The binder covers a mostly helical face of a bacterial HicA family toxin, from a type II toxin-antitoxin system. A helix near the toxin's N terminus presents a tryptophan and several aliphatic side chains flanked by arginines, and a later helical stretch and nearby loops complete the surface. The binder is a nanobody. All the structures and changes in binding described here are computed, and none has been measured.

Target sequence: MKVWRLLAKAIRGPGSCRFAEIQILVEALGFRLSRVAGSHHIYTHPGIPEIVNLQDVKGMAKAYQVRQVLKLMRRYNLTLESHE

Starting nanobody: EVQLVESGGGVVQPGGSLRLSCAASGFTLGNNNMYWYRQAAGIERELIAAIFLLGITHYVDSVKGRFTISRDNSENTMYLQMNSLRAEDTGLYYCARDSGDNLEYSDDADDIDSWGQGTLVTVSS

Computed backbone of the complex, before any changes:
């Protein structure tokens, strides 16, 4: 799976993303899963004070949560992590 | 009619620089996810760099730190600044437009609805 295509998809249509896809995207941006409470998956990033909350709604991500991820990506100039 | 015209390719020594241009017509470049692809002999086209809506950029590892994608919306033109060129950078460079219609993820270039003709970059060794 090529993560940059998930990024392209999320930018084109935040409401059309699967939950599992957005989990992959935020991890590639450097977020790491901190805890899970029910449907809530809480991610943290060592360089960012904000957290990311992702919810699985029948396999889909919530559009506003995807937009929040993109907003943080822009605000902090995050890039996709490389596999080296 | 949508058209993409690449230019700026040529022959360069290792360590040299080139700036590629992609002039777009028939659509507004700044309203689209746009890409640079590279095709070396005997190899499928590979993504090099992307500039997305909102100005978000992405680079593959092999070019990160050496190549810079940008665009000038007033000229409806996308650029690729290539520095510290290597022999493995030799190939045909294409600009490409994301279809915008494909809501489903794909692992290949299916989502590209428009390609330029390509501009050749040769890094002599």
């Amino acid at each position: 799976m090529k993560v940059w295509r998930l990024l392209a998809k999320a930018i084109r249509g935040p409401g059309s993303c699967r939950f599992a896809e957005i989990q992959i995207l935020v991890e590639a941006l450097g977020f790491r899963l901190s805890r899970v409470a029910g449907s809530h998956h809480i991610y943290t990033h060592p360089g960012i004070p904000e957290i990311v909350n992702l919810q699985d709604v029948k396999g889909m991500a919530k559009a506003y949560q995807v937009r929040q991820v993109l907003k943080l990506m822009r605000r902090y100039n995050l890039t996709l992590e490389s596999h080296e | 009619e949508v058209q993409l015209v690449e230019s700026g390719g040529g022959v360069v020594q290792p360590g040299g620089s080139l700036r590629l241009s992609c002039a777009a017509s028939g659509f507004t470049l700044g309203n689209n996810n746009m890409y640079w692809y590279r095709q070396a002999a005997g190899i499928e086209r590979e993504l090099i760099a992307a500039i997305f809506l909102l100005g978000i950029t992405h680079y593959v590892d092999s070019v990160k730190g050496r190549f810079t994608i940008s665009r000038d919306n007033s000229e409806n033109t996308m650029y690729l600044q290539m520095n510290s060129l290597r022999a493995e950078d030799t190939g045909l460079y294409y600009c490409a437009r994301d279809s915008g219609d494909n809501l489903e993820y794909s692992d290949d270039a299916d989502d590209i609805d428009s390609w330029g003709q390509g501009t050749l970059v040769t890094v002599s060794s």

At the start, the nanobody's Tyr35, Leu47 and His58 gather around target Trp4. CDR2 covers the hydrophobic patch around target Ile11, and CDR3 reaches target Arg5 and Arg12. Every mutation below is in the nanobody, and each variant is built on, and compared with, the running best.

## Variant 1: positions 98 and 108

Asp98Glu and Asp108Ser, both in CDR3, make the modelled interaction stronger and are carried forward. The longer Glu98 keeps the packing and salt bridge with target Arg12. Ser108 loses a backbone hydrogen bond to target Arg5, and binder Tyr105 leaves target Leu6. These contacts do not explain the gain.

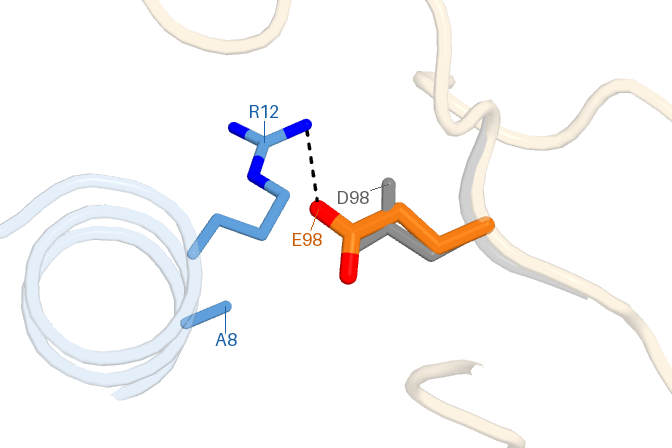
Asp98Glu beside target Ala8 and Arg12, with the old side chain gray, the new one orange and target residues blue. Each close-up shows one of several predicted models, with close polar atoms joined by dashes; a bond that most other predictions lack is treated as absent in the text.

## Variant 2: positions 52 and 58

With Phe52His and His58Arg in CDR2, the modelled interaction gets much weaker. In the running best, Phe52 lies against target Leu7, Ala8 and Ile11, and His58 against target Trp4 and Leu80. The variant cannot be placed reliably. Added polarity probably suits these hydrophobic surfaces poorly, though the two effects cannot be separated.

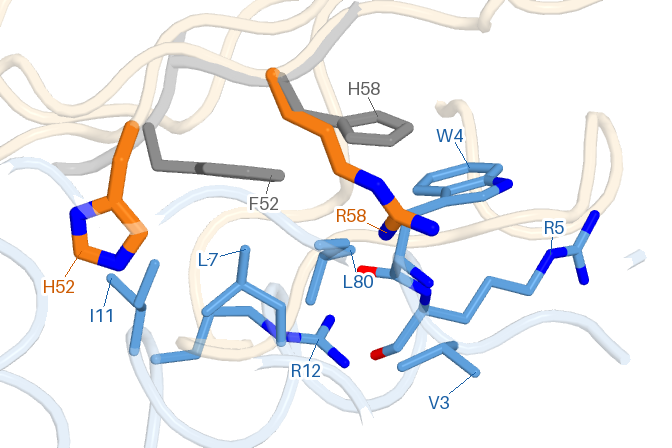
Phe52His and His58Arg laid onto the earlier pose, near target Trp4, Leu7, Ile11 and Leu80.

## Variant 3: position 35

Tyr35Met in CDR1 weakens the modelled interaction. The tyrosine rests against target Trp4, which methionine hardly reaches, and binder Glu98 also stops packing against target Arg12. A flexible chain seems a poor substitute for a ring beside the indole.

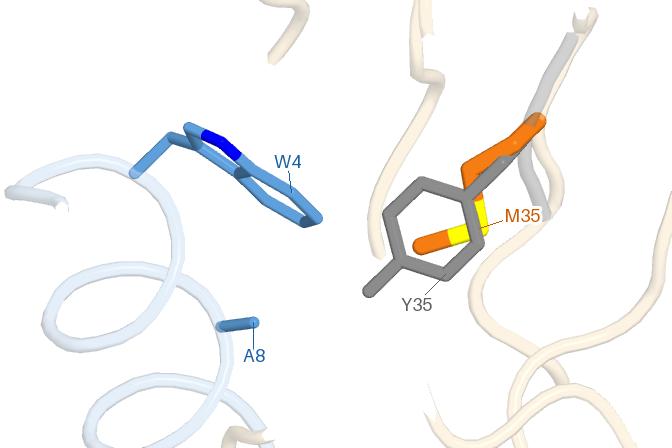
Tyr35Met with target Trp4 and Ala8.

## Variant 4: position 33

Asn33Gln in CDR1 makes the modelled interaction much stronger and joins the running best. Asparagine only grazes target Ala8, Ile11 and Arg12, whereas glutamine hydrogen bonds to the Ala8 backbone. The extra methylene probably brings the amide within reach. Binder Leu54 also gains contact with target Ile11, while Glu98 loses its packing against target Arg12.

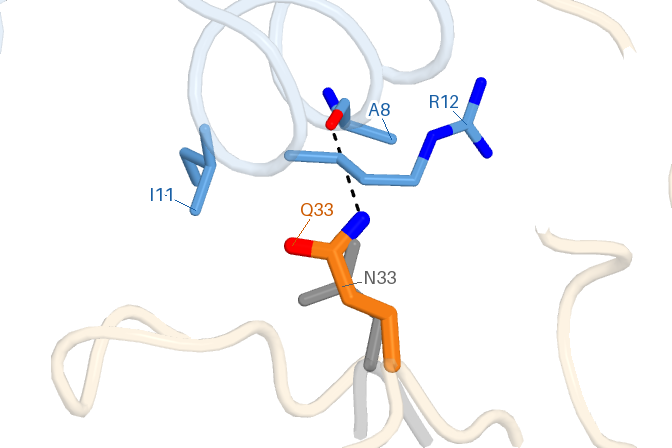
Asn33Gln with target Ala8, Ile11 and Arg12.

## Variant 5: positions 58 and 100

His58Val in CDR2 and Gly100Trp in CDR3 leave the modelled interaction much weaker. Position 58 trades target Trp4 for Leu80. Trp100 gains packing against target Arg12, as does binder Asp61 against target Ser82. Uncovering Trp4 or losing a flexible glycine could outweigh those additions.

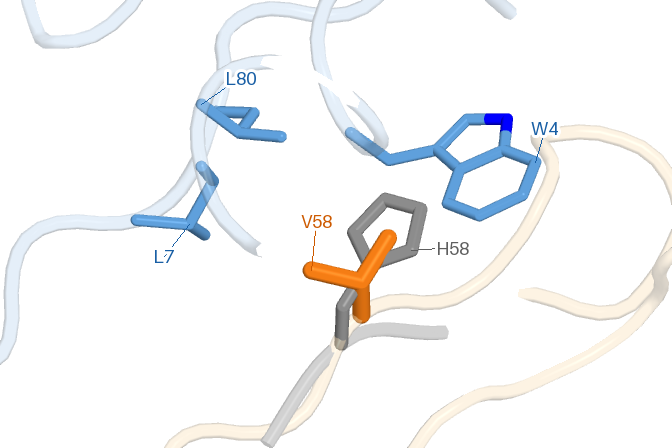
His58Val with target Trp4, Leu7 and Leu80.

## Variant 6: positions 102 and 106

After Asn102Ser and Ser106Thr in CDR3, the modelled interaction is about the same, so neither is kept. Position 102 goes from no stable contact to brushing target Arg12. Thr106 makes a backbone hydrogen bond to target Arg5, which the serine scarcely meets, without evident net benefit.

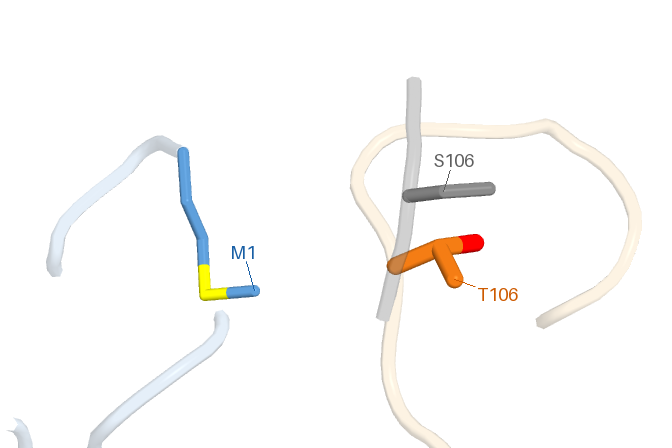
Ser106Thr with target Met1.

## Variant 7: position 105

Tyr105Val in CDR3 leaves the modelled interaction essentially unchanged, and the tyrosine stays. Valine retains the contact with target Met1 and adds Leu6, suggesting that a smaller hydrophobic group is enough in this version of the loop.

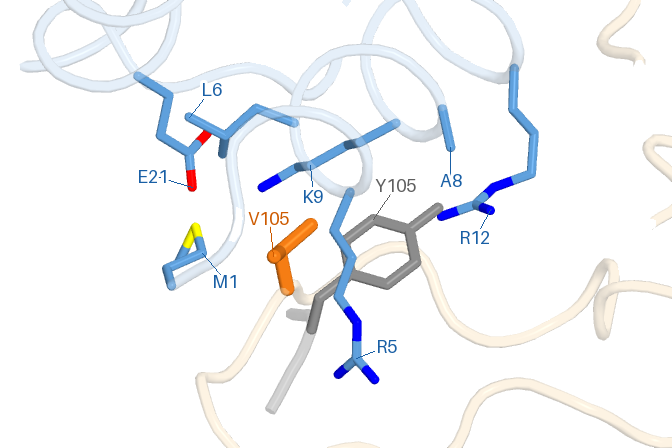
Tyr105Val with target residues including Met1, Arg5 and Leu6.

## Variant 8: position 52

Phe52Met in CDR2 makes the modelled interaction much weaker. Phenylalanine covers target Leu7, Ala8 and Ile11, but with methionine no dependable arrangement of the complex emerges. Hydrophobicity alone appears insufficient, and the flat, rigid ring probably matters.

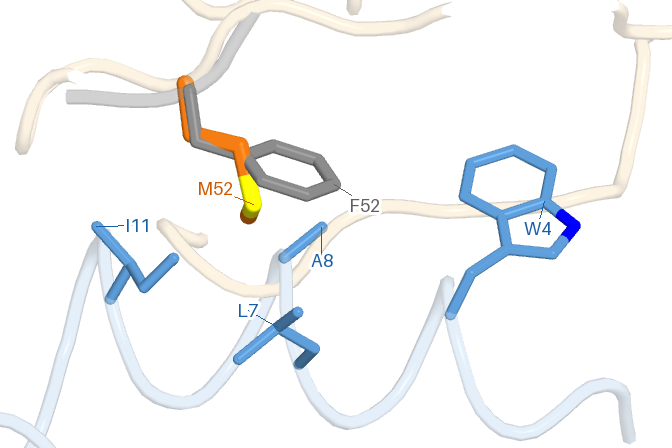
Phe52Met laid onto the earlier pose, with target Trp4, Leu7, Ala8 and Ile11.

## Variant 9: positions 58 and 110

Pairing His58Trp in CDR2 with Asp110Tyr in CDR3 gives a weaker modelled interaction. Trp58 keeps target Trp4 and adds Leu80 and Glu84. Position 110, previously without a steady partner, meets target Trp4 and Arg5. Binder Tyr35, however, loses its contact with that tryptophan, perhaps crowded out by the new rings.

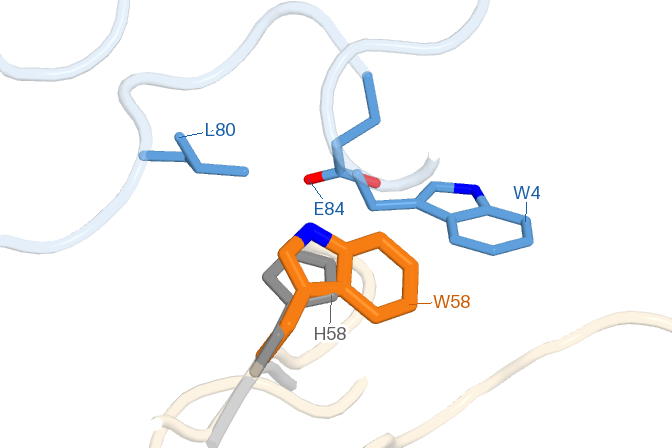
His58Trp with target Trp4, Leu80 and Glu84.

## Variant 10: positions 32, 106 and 111

Asn32Tyr in CDR1, with Ser106Thr and Asp111Phe in CDR3, strengthens the modelled interaction, and all three enter the running best. Position 111 exchanges a salt bridge with target Arg5 for packing against Trp4 and Arg5, both plausible partners for a ring. Thr106 gains a backbone hydrogen bond to that arginine, while position 32 has no lasting contact before or after.

Elsewhere in CDR3, Leu103 meets target Arg12, Tyr105 meets target Ala8, and Asp107 hydrogen bonds to the backbone of target Lys2. The whole loop may sit better, but no single mutation can take the credit.

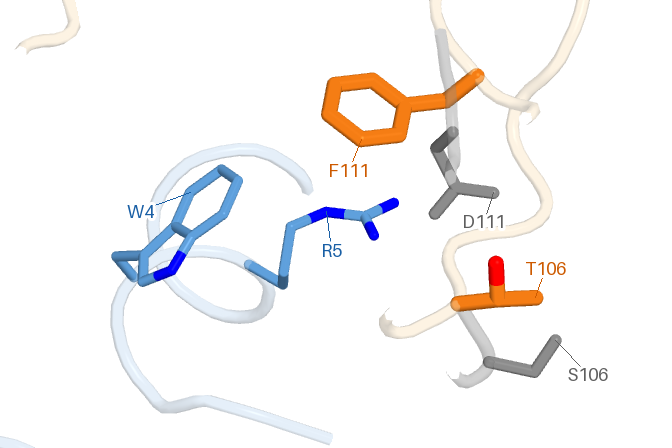
Asp111Phe and Ser106Thr with target Trp4 and Arg5.

## Variant 11: positions 33, 105 and 111

With Gln33Leu, Tyr105Glu and Phe111Trp, the modelled interaction becomes much weaker, and the binder's placement is uncertain. Leucine cannot reproduce the side-chain hydrogen bond to target Ala8. Glutamate replaces a ring lying across target Met1, Arg5, Ala8 and Lys9, and tryptophan needs more room beside target Trp4 and Arg5. Any of these could contribute.

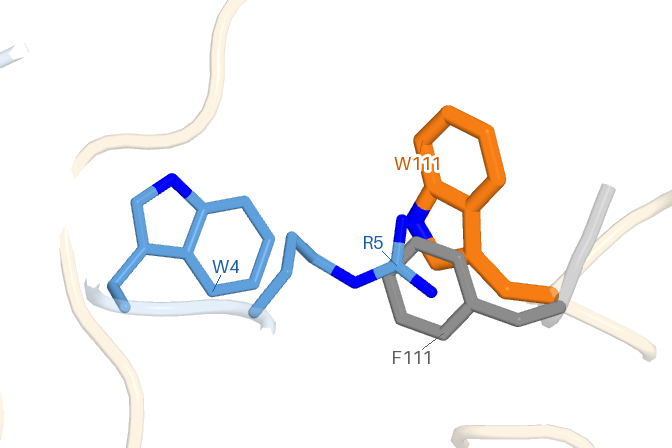
Phe111Trp laid onto the earlier pose, with target Trp4 and Arg5.

## Variant 12: positions 33, 105 and 107

Gln33Asp, Tyr105Arg and Asp107Glu greatly weaken the modelled interaction. There is no trustworthy structure to read contacts from. A charged aspartate cannot donate a hydrogen bond to target Ala8, arginine may be repelled by target Arg5 and Lys9, and the longer Glu107 may fit poorly at target Met1 and Lys2.

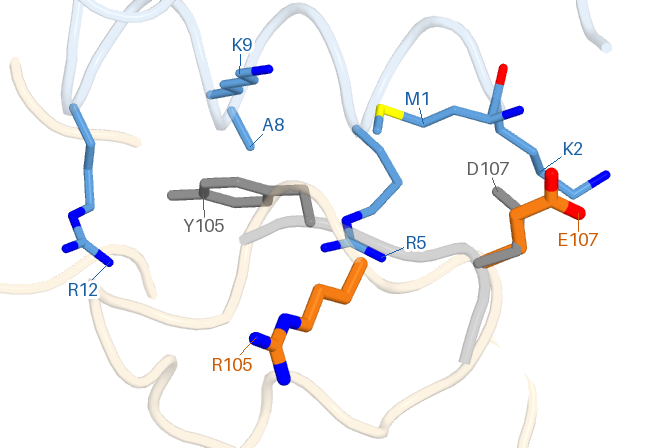
Tyr105Arg and Asp107Glu laid onto the earlier pose, near target Met1, Lys2, Arg5 and Lys9.

## Variant 13: positions 33, 105 and 106

Combining Gln33Asn, Tyr105Ile and Thr106Ser makes the modelled interaction weaker. The shorter Asn33 still touches target Arg12 but loses the bond to Ala8. Ile105 trades target Met1 and Ala8 for Leu6, and Ser106 keeps the backbone bond to target Arg5. Binder Asp107 also releases target Met1 and Lys2. The result fits a need for reach at position 33 without isolating it.

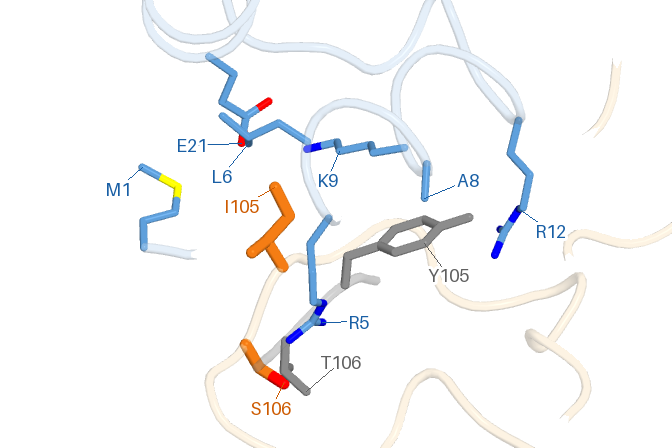
Tyr105Ile and Thr106Ser near target Met1, Arg5, Leu6 and Lys9.

## Variant 14: position 102

Asn102Ser alone makes little difference to the modelled interaction and is not kept. Both residues form a backbone hydrogen bond to target Arg12, so the side chain probably matters little. Binder Leu103 gains target Gly13, while Asp107 loses its bond to target Lys2.

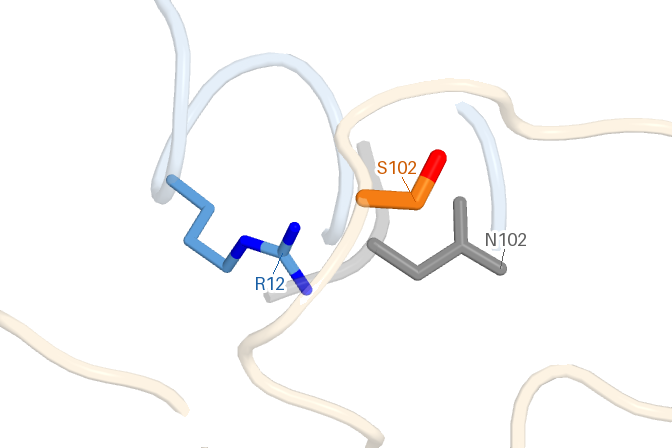
Asn102Ser with target Arg12.

## Variant 15: position 100

With Gly100Pro in CDR3, the modelled interaction holds roughly level, and glycine stays. The backbone hydrogen bond to target Arg12 survives, although binder Ser108 loses its bond to target Arg5. The loop apparently tolerates a rigid residue here, so lost flexibility is a less likely explanation for variant 5.

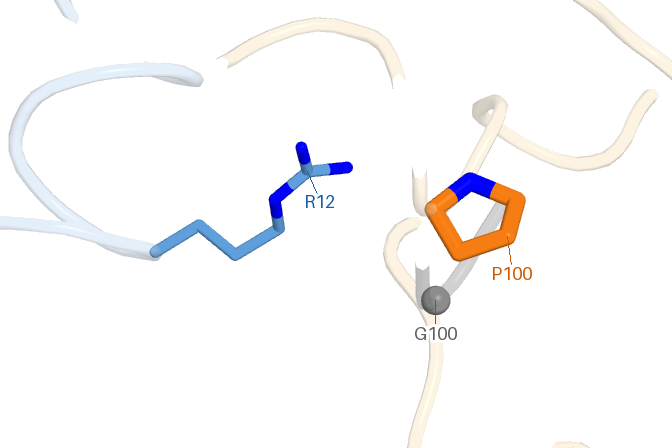
Gly100Pro with target Arg12.

## Variant 16: positions 33 and 111

Gln33Met and Phe111Tyr produce a much weaker modelled interaction. Met33 lies against target Ala8, Ile11 and Arg12 but lacks glutamine's hydrogen bond, while Tyr111 retains target Trp4 and Arg5. Binder Phe52 gains target Trp4, and Asn102 loses its bond to target Arg12. Packing may be unable to replace the bond at position 33, though the new hydroxyl at 111 could also be costly.

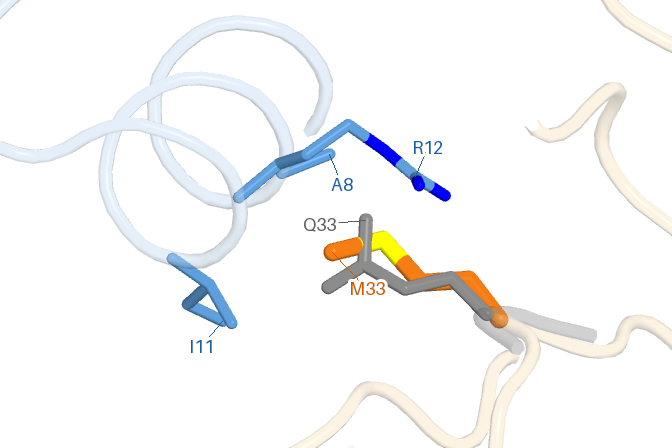
Gln33Met with target Ala8, Ile11 and Arg12.

## Variant 17: positions 52, 101 and 105

Phe52Tyr, Asp101Gln and Tyr105Ile leave the modelled interaction about where it is, so the running best stands. Tyr52 preserves the ring's packing and adds a hydrogen bond to the backbone of target Trp4. In CDR3, Gln101 gains a backbone bond to target Arg12 as Asn102 loses one. Ile105 swaps target Ala8 for Leu6, and binder Asp107 leaves target Met1 and Lys2. Gains and losses may cancel.

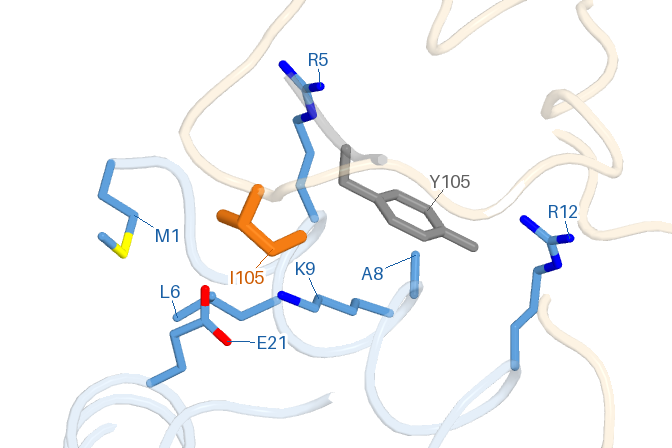
Tyr105Ile near target Met1, Arg5, Leu6 and Lys9.

## Variant 18: positions 33, 58 and 105

Under Gln33His, His58Lys and Tyr105Val, the modelled interaction gets much weaker. His33 keeps the hydrogen bond to target Ala8. Lys58 extends beyond target Trp4 to Leu7, Met73, Leu80 and the Leu78 backbone, and Val105 moves to target Lys2, Arg5 and Leu6. But the binder shifts, separating its Tyr35, Leu54 and Ser99 from their contacts with target Trp4, Arg74 and Arg12, respectively. That displacement may cost more than the new contacts return.

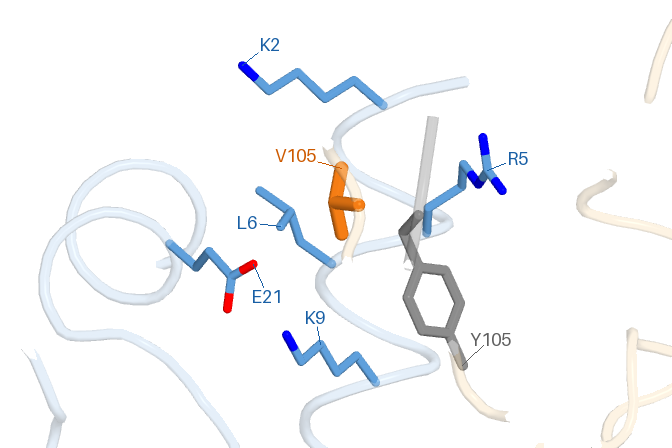
Tyr105Val with the old binder laid onto the new pose, near target Lys2, Arg5 and Leu6.

## What the target wants

The best design overall is variant 10, with a much stronger modelled interaction than the start. It carries Asn32Tyr, Asn33Gln, Asp98Glu, Ser106Thr, Asp108Ser and Asp111Phe, and its interface is predicted with confidence.

Final nanobody: EVQLVESGGGVVQPGGSLRLSCAASGFTLGNYQMYWYRQAAGIERELIAAIFLLGITHYVDSVKGRFTISRDNSENTMYLQMNSLRAEDTGLYYCARESGDNLEYTDSADFIDSWGQGTLVTVSS

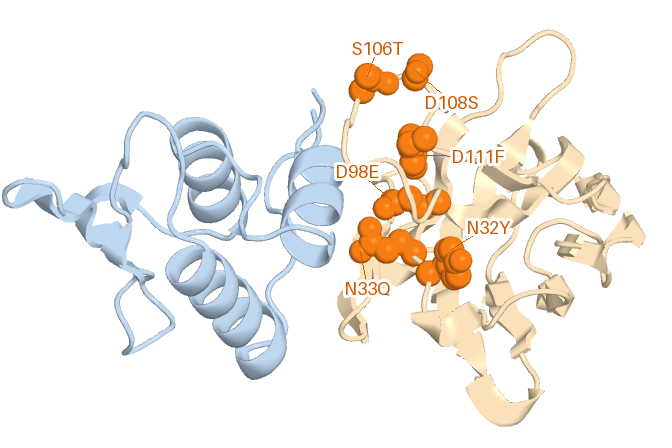
The final complex, with the target pale blue, the binder pale orange and side chains that differ from the start as orange spheres.

The predictions favor glutamine at binder position 33, where its amide reaches the backbone of target Ala8. They also favor a six-membered aromatic ring at 52 over target Leu7, Ala8 and Ile11, with the binder's aliphatic Leu54 and Ile56 alongside. Target Trp4 is best surrounded by binder Tyr35, Leu47, His58 and Phe111, though only Tyr35 is tested alone.

In CDR3, the favored design pairs Glu98 with target Arg12 and holds both that arginine and target Arg5 through backbone hydrogen bonds. There is some freedom at binder positions 100 and 102, and 105 can accept smaller hydrophobic residues.

The predictions argue against replacing Gln33 or putting methionine in place of the rings at 35 and 52. On evidence from combined mutations only, they also discourage changing His58 or placing a charge at 105. Extra contacts appear to be a poor trade when they pull the binder's existing rings away from target Trp4.